The target is archaeal ribonuclease P protein component 1, a subunit of the enzyme that trims precursor tRNA. Its site combines an exposed strand, a neighbouring hydrophobic patch and a charged rim.

Target sequence: MSDRKITPLNIAQHELIGLEVEVIESSHPNLIGVKGKVIDETKNLLILELKNGRRVKVPKSICVFRFFISEKHRIVVKGEEIAKSPDERLKKCVKRW

Starting minibinder, 63 residues: QEFVLRPFSPPDSEESRRYQREFVRWLRRNGLSLRNMSPAVQRFFRRVFGDETFEMLLELEDQ

Here is the predicted structure of the unmutated complex.
């Protein structure tokens, strides 16, 4: 758990916590290959805990992520798709122009 | 086995419907069911697709 109190605003951001993820593309080459468990999330960052216990702040919008949904199956998603606030995600039916 | 999610499309577009069918086919080929996935994985897909699209995928899966 983070040190911050859970509020209605950040409850939906816990959706990704606990999932294993790998950075497979990034404009910051040093992030490529970073793999860990999501332990916290902000609007713009995933906070990953690596196998060695270190924690890395990963900017979502510059990365492509591979989420491990099972031992055999992965979902690849651009980080910009998960950078939106949870409130904005709930309003996905708003037309784009 | 992996599936690449692409950028969000407007709902009710032909592109969106084609993508939804492609995703459901991928699930079936891999022996997966959105309805039977763990709550954590279902929340992940709701986050990525949005609730409306996720419900459409469930309906498509049931066909």
């Amino acid at each position: 758990m983070s040190d911050r109190k859970i509020t209605p605003l950040n409850i939906a951001q816990h959706e990704l916590i606990g999932l294993e993820v790998e950075v497979i593309e990034s404009s910051h080459p040093n992030l490529i290959g970073v793999k860990g468990k999501v332990i916290d999330e902000t609007k713009n960052l995933l906070i990953l805990e690596l196998k060695n216990g270190r924690r890395v702040k990963v900017p979502k919008s510059i990365c492509v992520f591979r989420f491990f949904i099972s031992e055999k199956h992965r979902i690849v998603v651009k980080g910009e798709e998960i950078a939106k606030s949870p409130d904005e995600r709930l309003k996905k039916c708003v037309k784009r122009w | 086995q992996e599936f690449v999610l692409r950028p969000f499309s407007p709902p009710d577009s032909e592109e969106s419907r084609r993508y939804q069918r492609e995703f459901v086919r991928w699930l079936r080929r891999n022996g997966l069911s959105l309805r039977n996935m763990s709550p954590a994985v279902q929340r992940f897909f709701r986050r990525v697709f949005g609730d409306e699209t996720f419900e459409m995928l469930l309906e498509l899966e049931d066909q």

The binder pairs its first strand with the target's strand and rests its first and second helices alongside. All structures and binding changes here are computed predictions, not measurements.

## Variant 1: R47W

Problem: Binder R47, in helix 2, forms salt bridges with target E15 and E41 but lies near the positive K60 and R89. Is R47W predicted to make the binder stick better?

Solution: No, predicted binding worsens, and the starting design remains the running best. Tryptophan touches target I82 but loses the salt bridges, which probably outweigh any repulsion that arginine suffers.

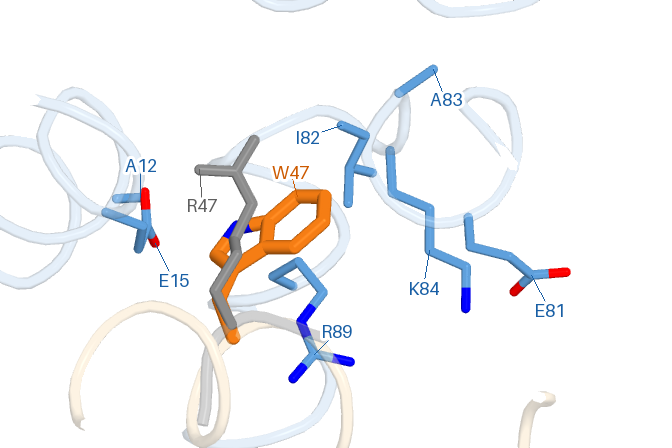
R47W near target E15, I82 and R89, with the old side chain gray, the new one orange and target residues blue. Here and below, any dashes link polar atoms that lie close in one sampled model; the text goes by what most predictions agree on, which may be fewer bonds.

## Variant 2: L5I

Problem: Binder L5, just past the first strand, touches target I75 and V77 and shares a backbone hydrogen bond with V76. Which way does modelled binding move with L5I?

Solution: Upward, and L5I is carried forward. Isoleucine keeps those contacts and also rests against target V76. Its hydrophobic side chain branches close to the backbone, which may suit the extended shape needed for strand pairing.

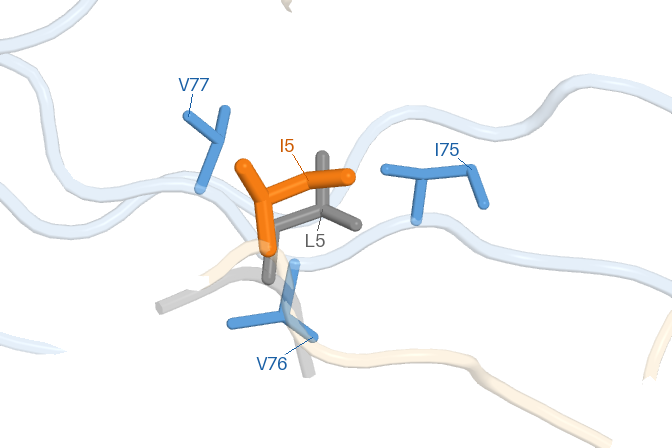
L5I beside target I75, V76 and V77.

## Variant 3: I5R

Problem: Binder I5 now lies against target I75, V76 and V77. If we make I5R, do we lose predicted affinity?

Solution: Yes, it falls, so I5 stays. Arginine keeps the backbone bond and adds a salt bridge to target E81, but stops packing against I75 and V76. The charge pair apparently cannot make up for the hydrophobic fit.

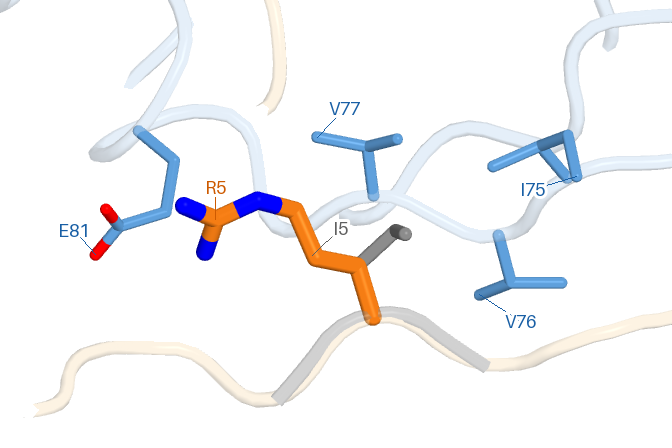
I5R with target I75, V76, V77 and E81.

## Variant 4: P11T and L32N

Problem: In the binder's loops, P11 has no lasting target contact, while L32 touches target H73. Do P11T and L32N reduce predicted affinity?

Solution: Yes, it decreases, and neither is kept. T11 makes no lasting contact either. N32 adds a hydrogen bond to target H73, while binder Q1 loses its backbone bond to target K72. Losing proline's rigidity or leucine's hydrophobicity could be responsible.

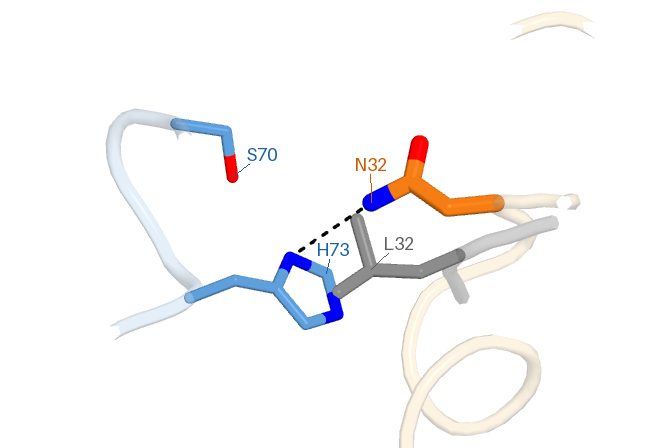
L32N near target S70 and H73.

## Variant 5: F49I

Problem: Binder F49, in helix 2, has no regular partner on the target. Sort F49I into a predicted bin: stronger binder, weaker binder or no change.

Solution: Essentially no change, so F49 stays. Binder I49, I5 and S16 now reach target W97, and binder D12 pairs with target K95. These contacts with the target's tail seem to bring little net benefit.

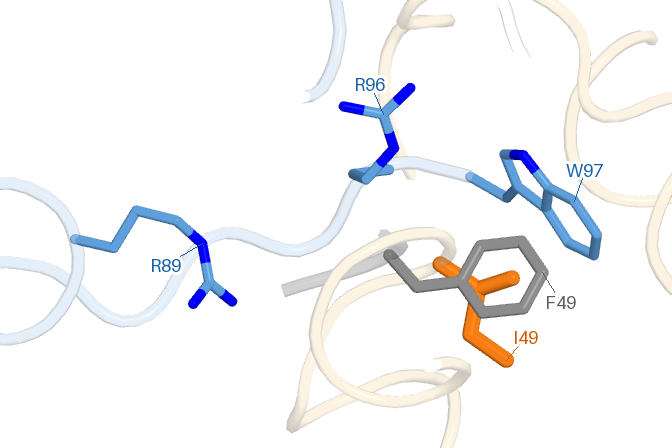
F49I with target R89, R96 and W97.

## Variant 6: I5Q and R43Q

Problem: Binder I5 sits against the target strand, and R43 in helix 2 touches target E15. Is a gain, a loss or no change expected from I5Q with R43Q?

Solution: A large predicted loss, and both are dropped. Q43 touches target I11 and E15, while Q5 gives up packing against target I75 and V76. This echoes I5R and suggests that polarity suits position 5 poorly, though R43Q may contribute.

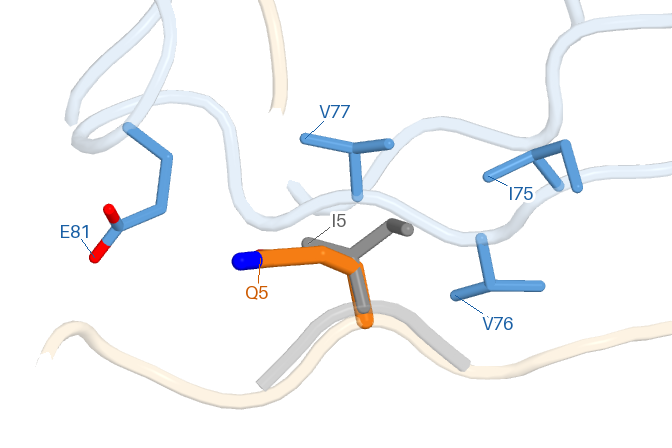
I5Q beside target I75, V76, V77 and E81.

## Variant 7: G50Q

Problem: Binder G50, in the loop after helix 2, makes no sustained target contact. Does G50Q make the modelled binder stick better?

Solution: No, predicted binding stays roughly where it was, and G50 remains. Glutamine finds no partner either, which may explain the indifference.

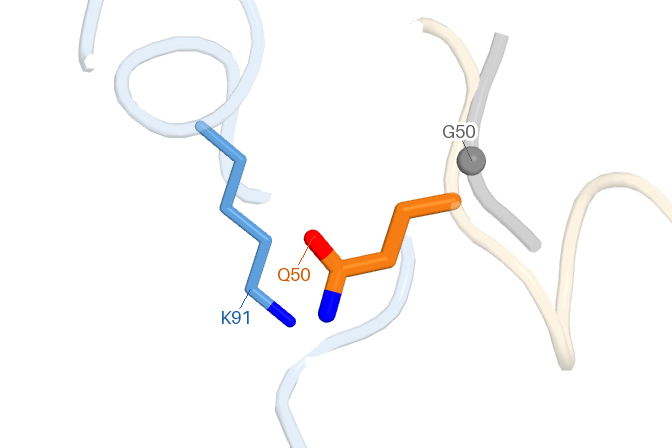
G50Q with target K91.

## Variant 8: S16G and V41I

Problem: Binder S16, in helix 1, lacks a stable target contact, while V41 in helix 2 touches target I69. Which direction does predicted binding take with S16G and V41I?

Solution: Upward, and both join the running best. G16 remains unengaged, and I41 still touches target I69. The larger side chain may fill the hydrophobic patch better, but the contacts are unchanged and neither replacement can be credited alone.

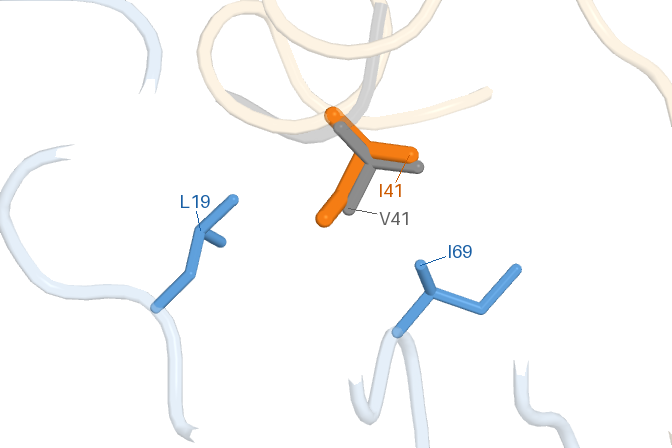
V41I near target L19 and I69.

## Variant 9: V48A

Problem: Binder V48, in helix 2, hydrogen-bonds through its backbone to target R89. If we make V48A, do we lose computed affinity?

Solution: Yes, it falls, so V48 stays. Alanine only grazes target E81, the bond to R89 disappears, and binder I5 stops packing against target V76. Valine's bulk may help position this end of the helix.

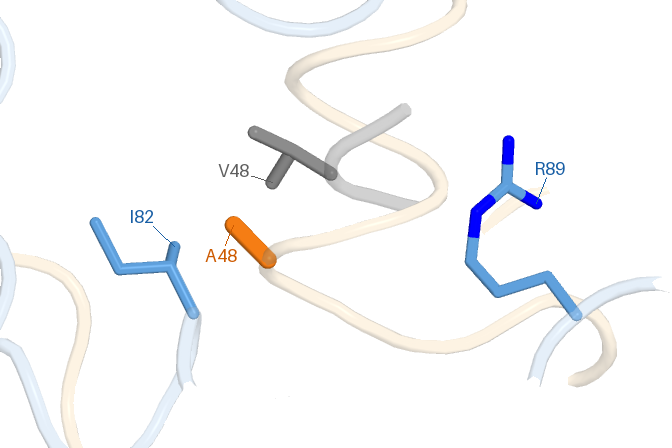
V48A with target I82 and R89.

## Variant 10: I41V and R47Y

Problem: Binder I41 touches target I69, and binder R47 pairs with target E15 and E41. Do I41V and R47Y reduce modelled affinity?

Solution: Yes, it decreases, and the running best stands. V41 still meets target I69. Tyrosine lies against target E15, L16 and I82 but forms no salt bridges. As with R47W, lost charge is a plausible cause, although the reversal at position 41 may also matter.

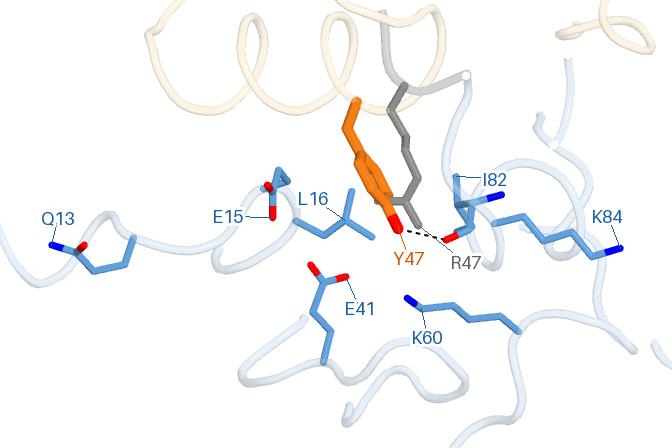
R47Y among target E15, L16, E41, K60 and I82.

## Variant 11: Y19Q

Problem: Binder Y19, in helix 1, has no persistent target contact. Where does Y19Q belong in the predictions: stronger binder, weaker binder or no change?

Solution: Stronger binder, by prediction, and Y19Q is carried forward. Q19 does not engage the target either, but binder F8 gains a backbone hydrogen bond to target E81 and settles against R89 and L90. Binder I5 meanwhile stops packing against target V76. Removing the tyrosine ring may let the F8 loop shift toward the target.

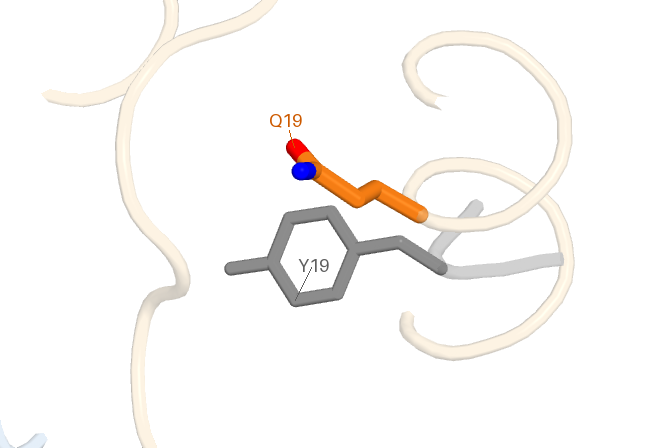
Y19Q, with no target residue close enough to draw.

## Variant 12: E59A

Problem: Binder E59, in helix 3, sits away from the target. Predicted gain, loss or no change from E59A?

Solution: Loss, so E59 stays. A59 is also out of reach. Binder F8 loses target L90, while binder P10 gains target W97. These distant shifts do not clearly explain the result.

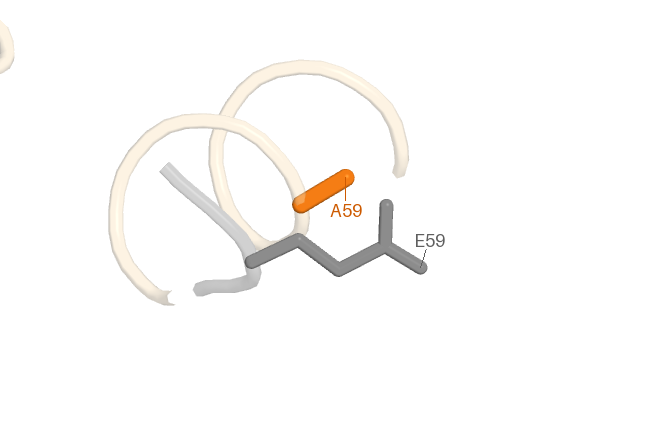
E59A, with no target residue within drawing range.

## Variant 13: F44M and D51A

Problem: Binder F44, in helix 2, nestles among target L16, L19, F67, I69 and I75, while D51 in helix 3 has no lasting contact. Are F44M and D51A predicted to improve binding?

Solution: No, predicted binding is far worse, and neither is kept. A51 stays unengaged, methionine misses target I69, and binder F8 loses target E81, R89 and L90. Poorer filling of the patch is plausible, but this pair cannot separate the replacements.

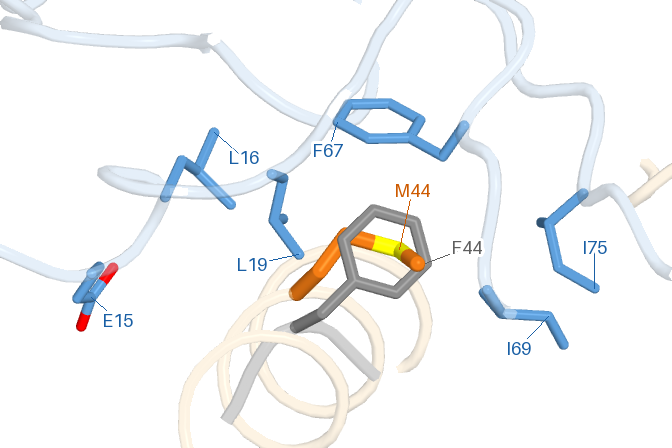
F44M among target L16, L19, F67, I69 and I75.

## Variant 14: P10Y

Problem: Binder P10, in the same loop as F8, touches target C93. Which way does computed binding move with P10Y?

Solution: Downward, so P10 stays. Tyrosine holds no target contact, and binder F8 parts from target R89, L90 and C93. Proline's rigid ring probably helps shape the loop that presents F8.

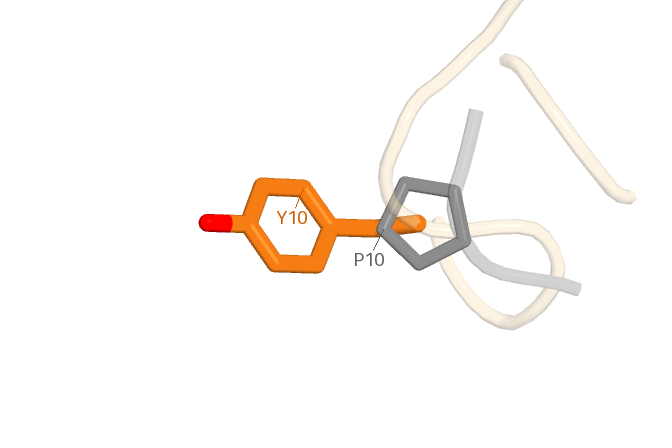
P10Y, with the old binder laid onto the new pose and no target residue near enough to draw.

## Variant 15: S9P and F44M

Problem: Binder loop residue S9 has no regular target partner, while F44 occupies the hydrophobic patch. If we make S9P and F44M, do we lose predicted affinity?

Solution: Yes, it falls sharply, and both are dropped. P9 finds no partner, M44 lacks the contact with target I69, and binder F8 again loses target E81, R89 and L90. The repeated pattern points toward the shared replacement.

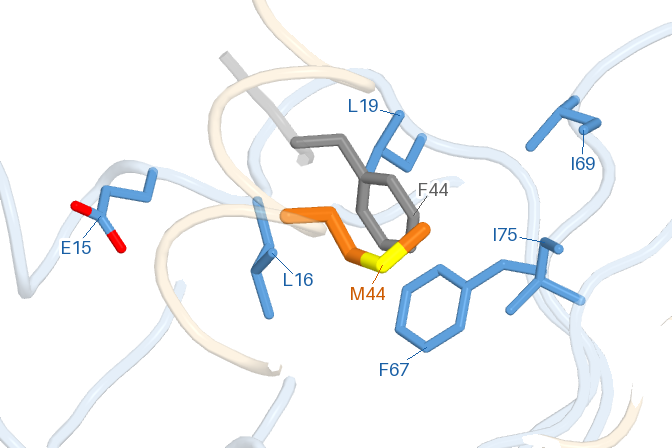
F44M with target E15, L16, L19, F67, I69 and I75.

## Variant 16: F44M

Problem: Binder F44 spans the patch from target L16 and L19 to F67, I69 and I75. Does F44M alone reduce predicted affinity?

Solution: Yes, it decreases greatly, so F44 stays. The contact with target I69 and the same binder F8 contacts vanish, showing that F44M suffices for a large predicted loss. Flexible methionine probably cannot seat the binder as a broad, rigid ring does. The separate effects of D51A and S9P remain unknown.

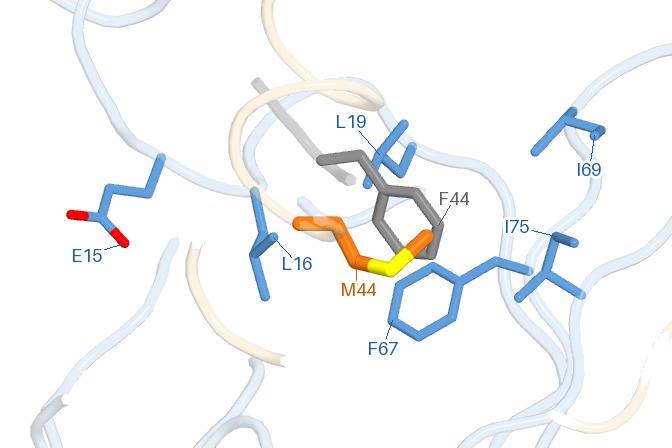
F44M beside target L16, L19, F67, I69 and I75.

## What this target wants

The overall best carries L5I, S16G, Y19Q and V41I. It is predicted to bind far better than the start, with a confidently modelled interface.

Final sequence: QEFVIRPFSPPDSEEGRRQQREFVRWLRRNGLSLRNMSPAIQRFFRRVFGDETFEMLLELEDQ

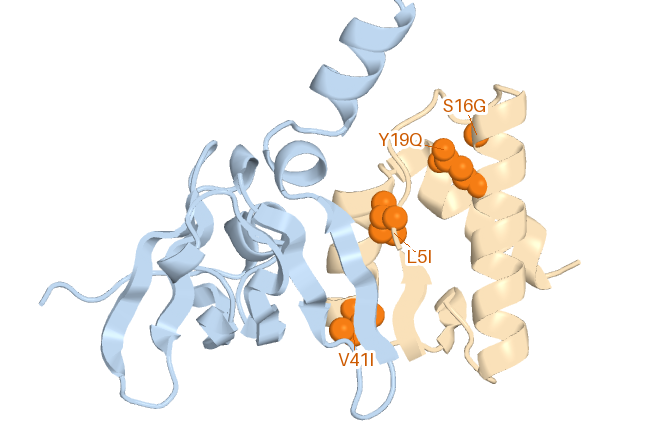
The final complex, with the target pale blue, the binder pale orange and side chains that differ from the start as orange spheres.

The predictions favor a binder whose opening residues pair through the backbone with target K72, R74 and V76, with isoleucine at position 5 against target I75 and V77. They favor aromatic F44 in the hydrophobic patch, flanked by I41 and F45, and positive R47 facing target E15 and E41. Binder W26, N30 and L32 surround target H73.

They also favor a loop that lays binder F8 against target R89, L90 and C93, apparently helped by proline at 10 and glutamine at 19. Glycine at 16 and isoleucine at 41 are supported only as a pair.

The predictions argue against polar side chains at 5, methionine at 44, neutral aromatics at 47, tyrosine at 10 and alanine at 48 or 59. Added contacts do not reliably help, especially when they cost existing hydrophobic packing or salt bridges.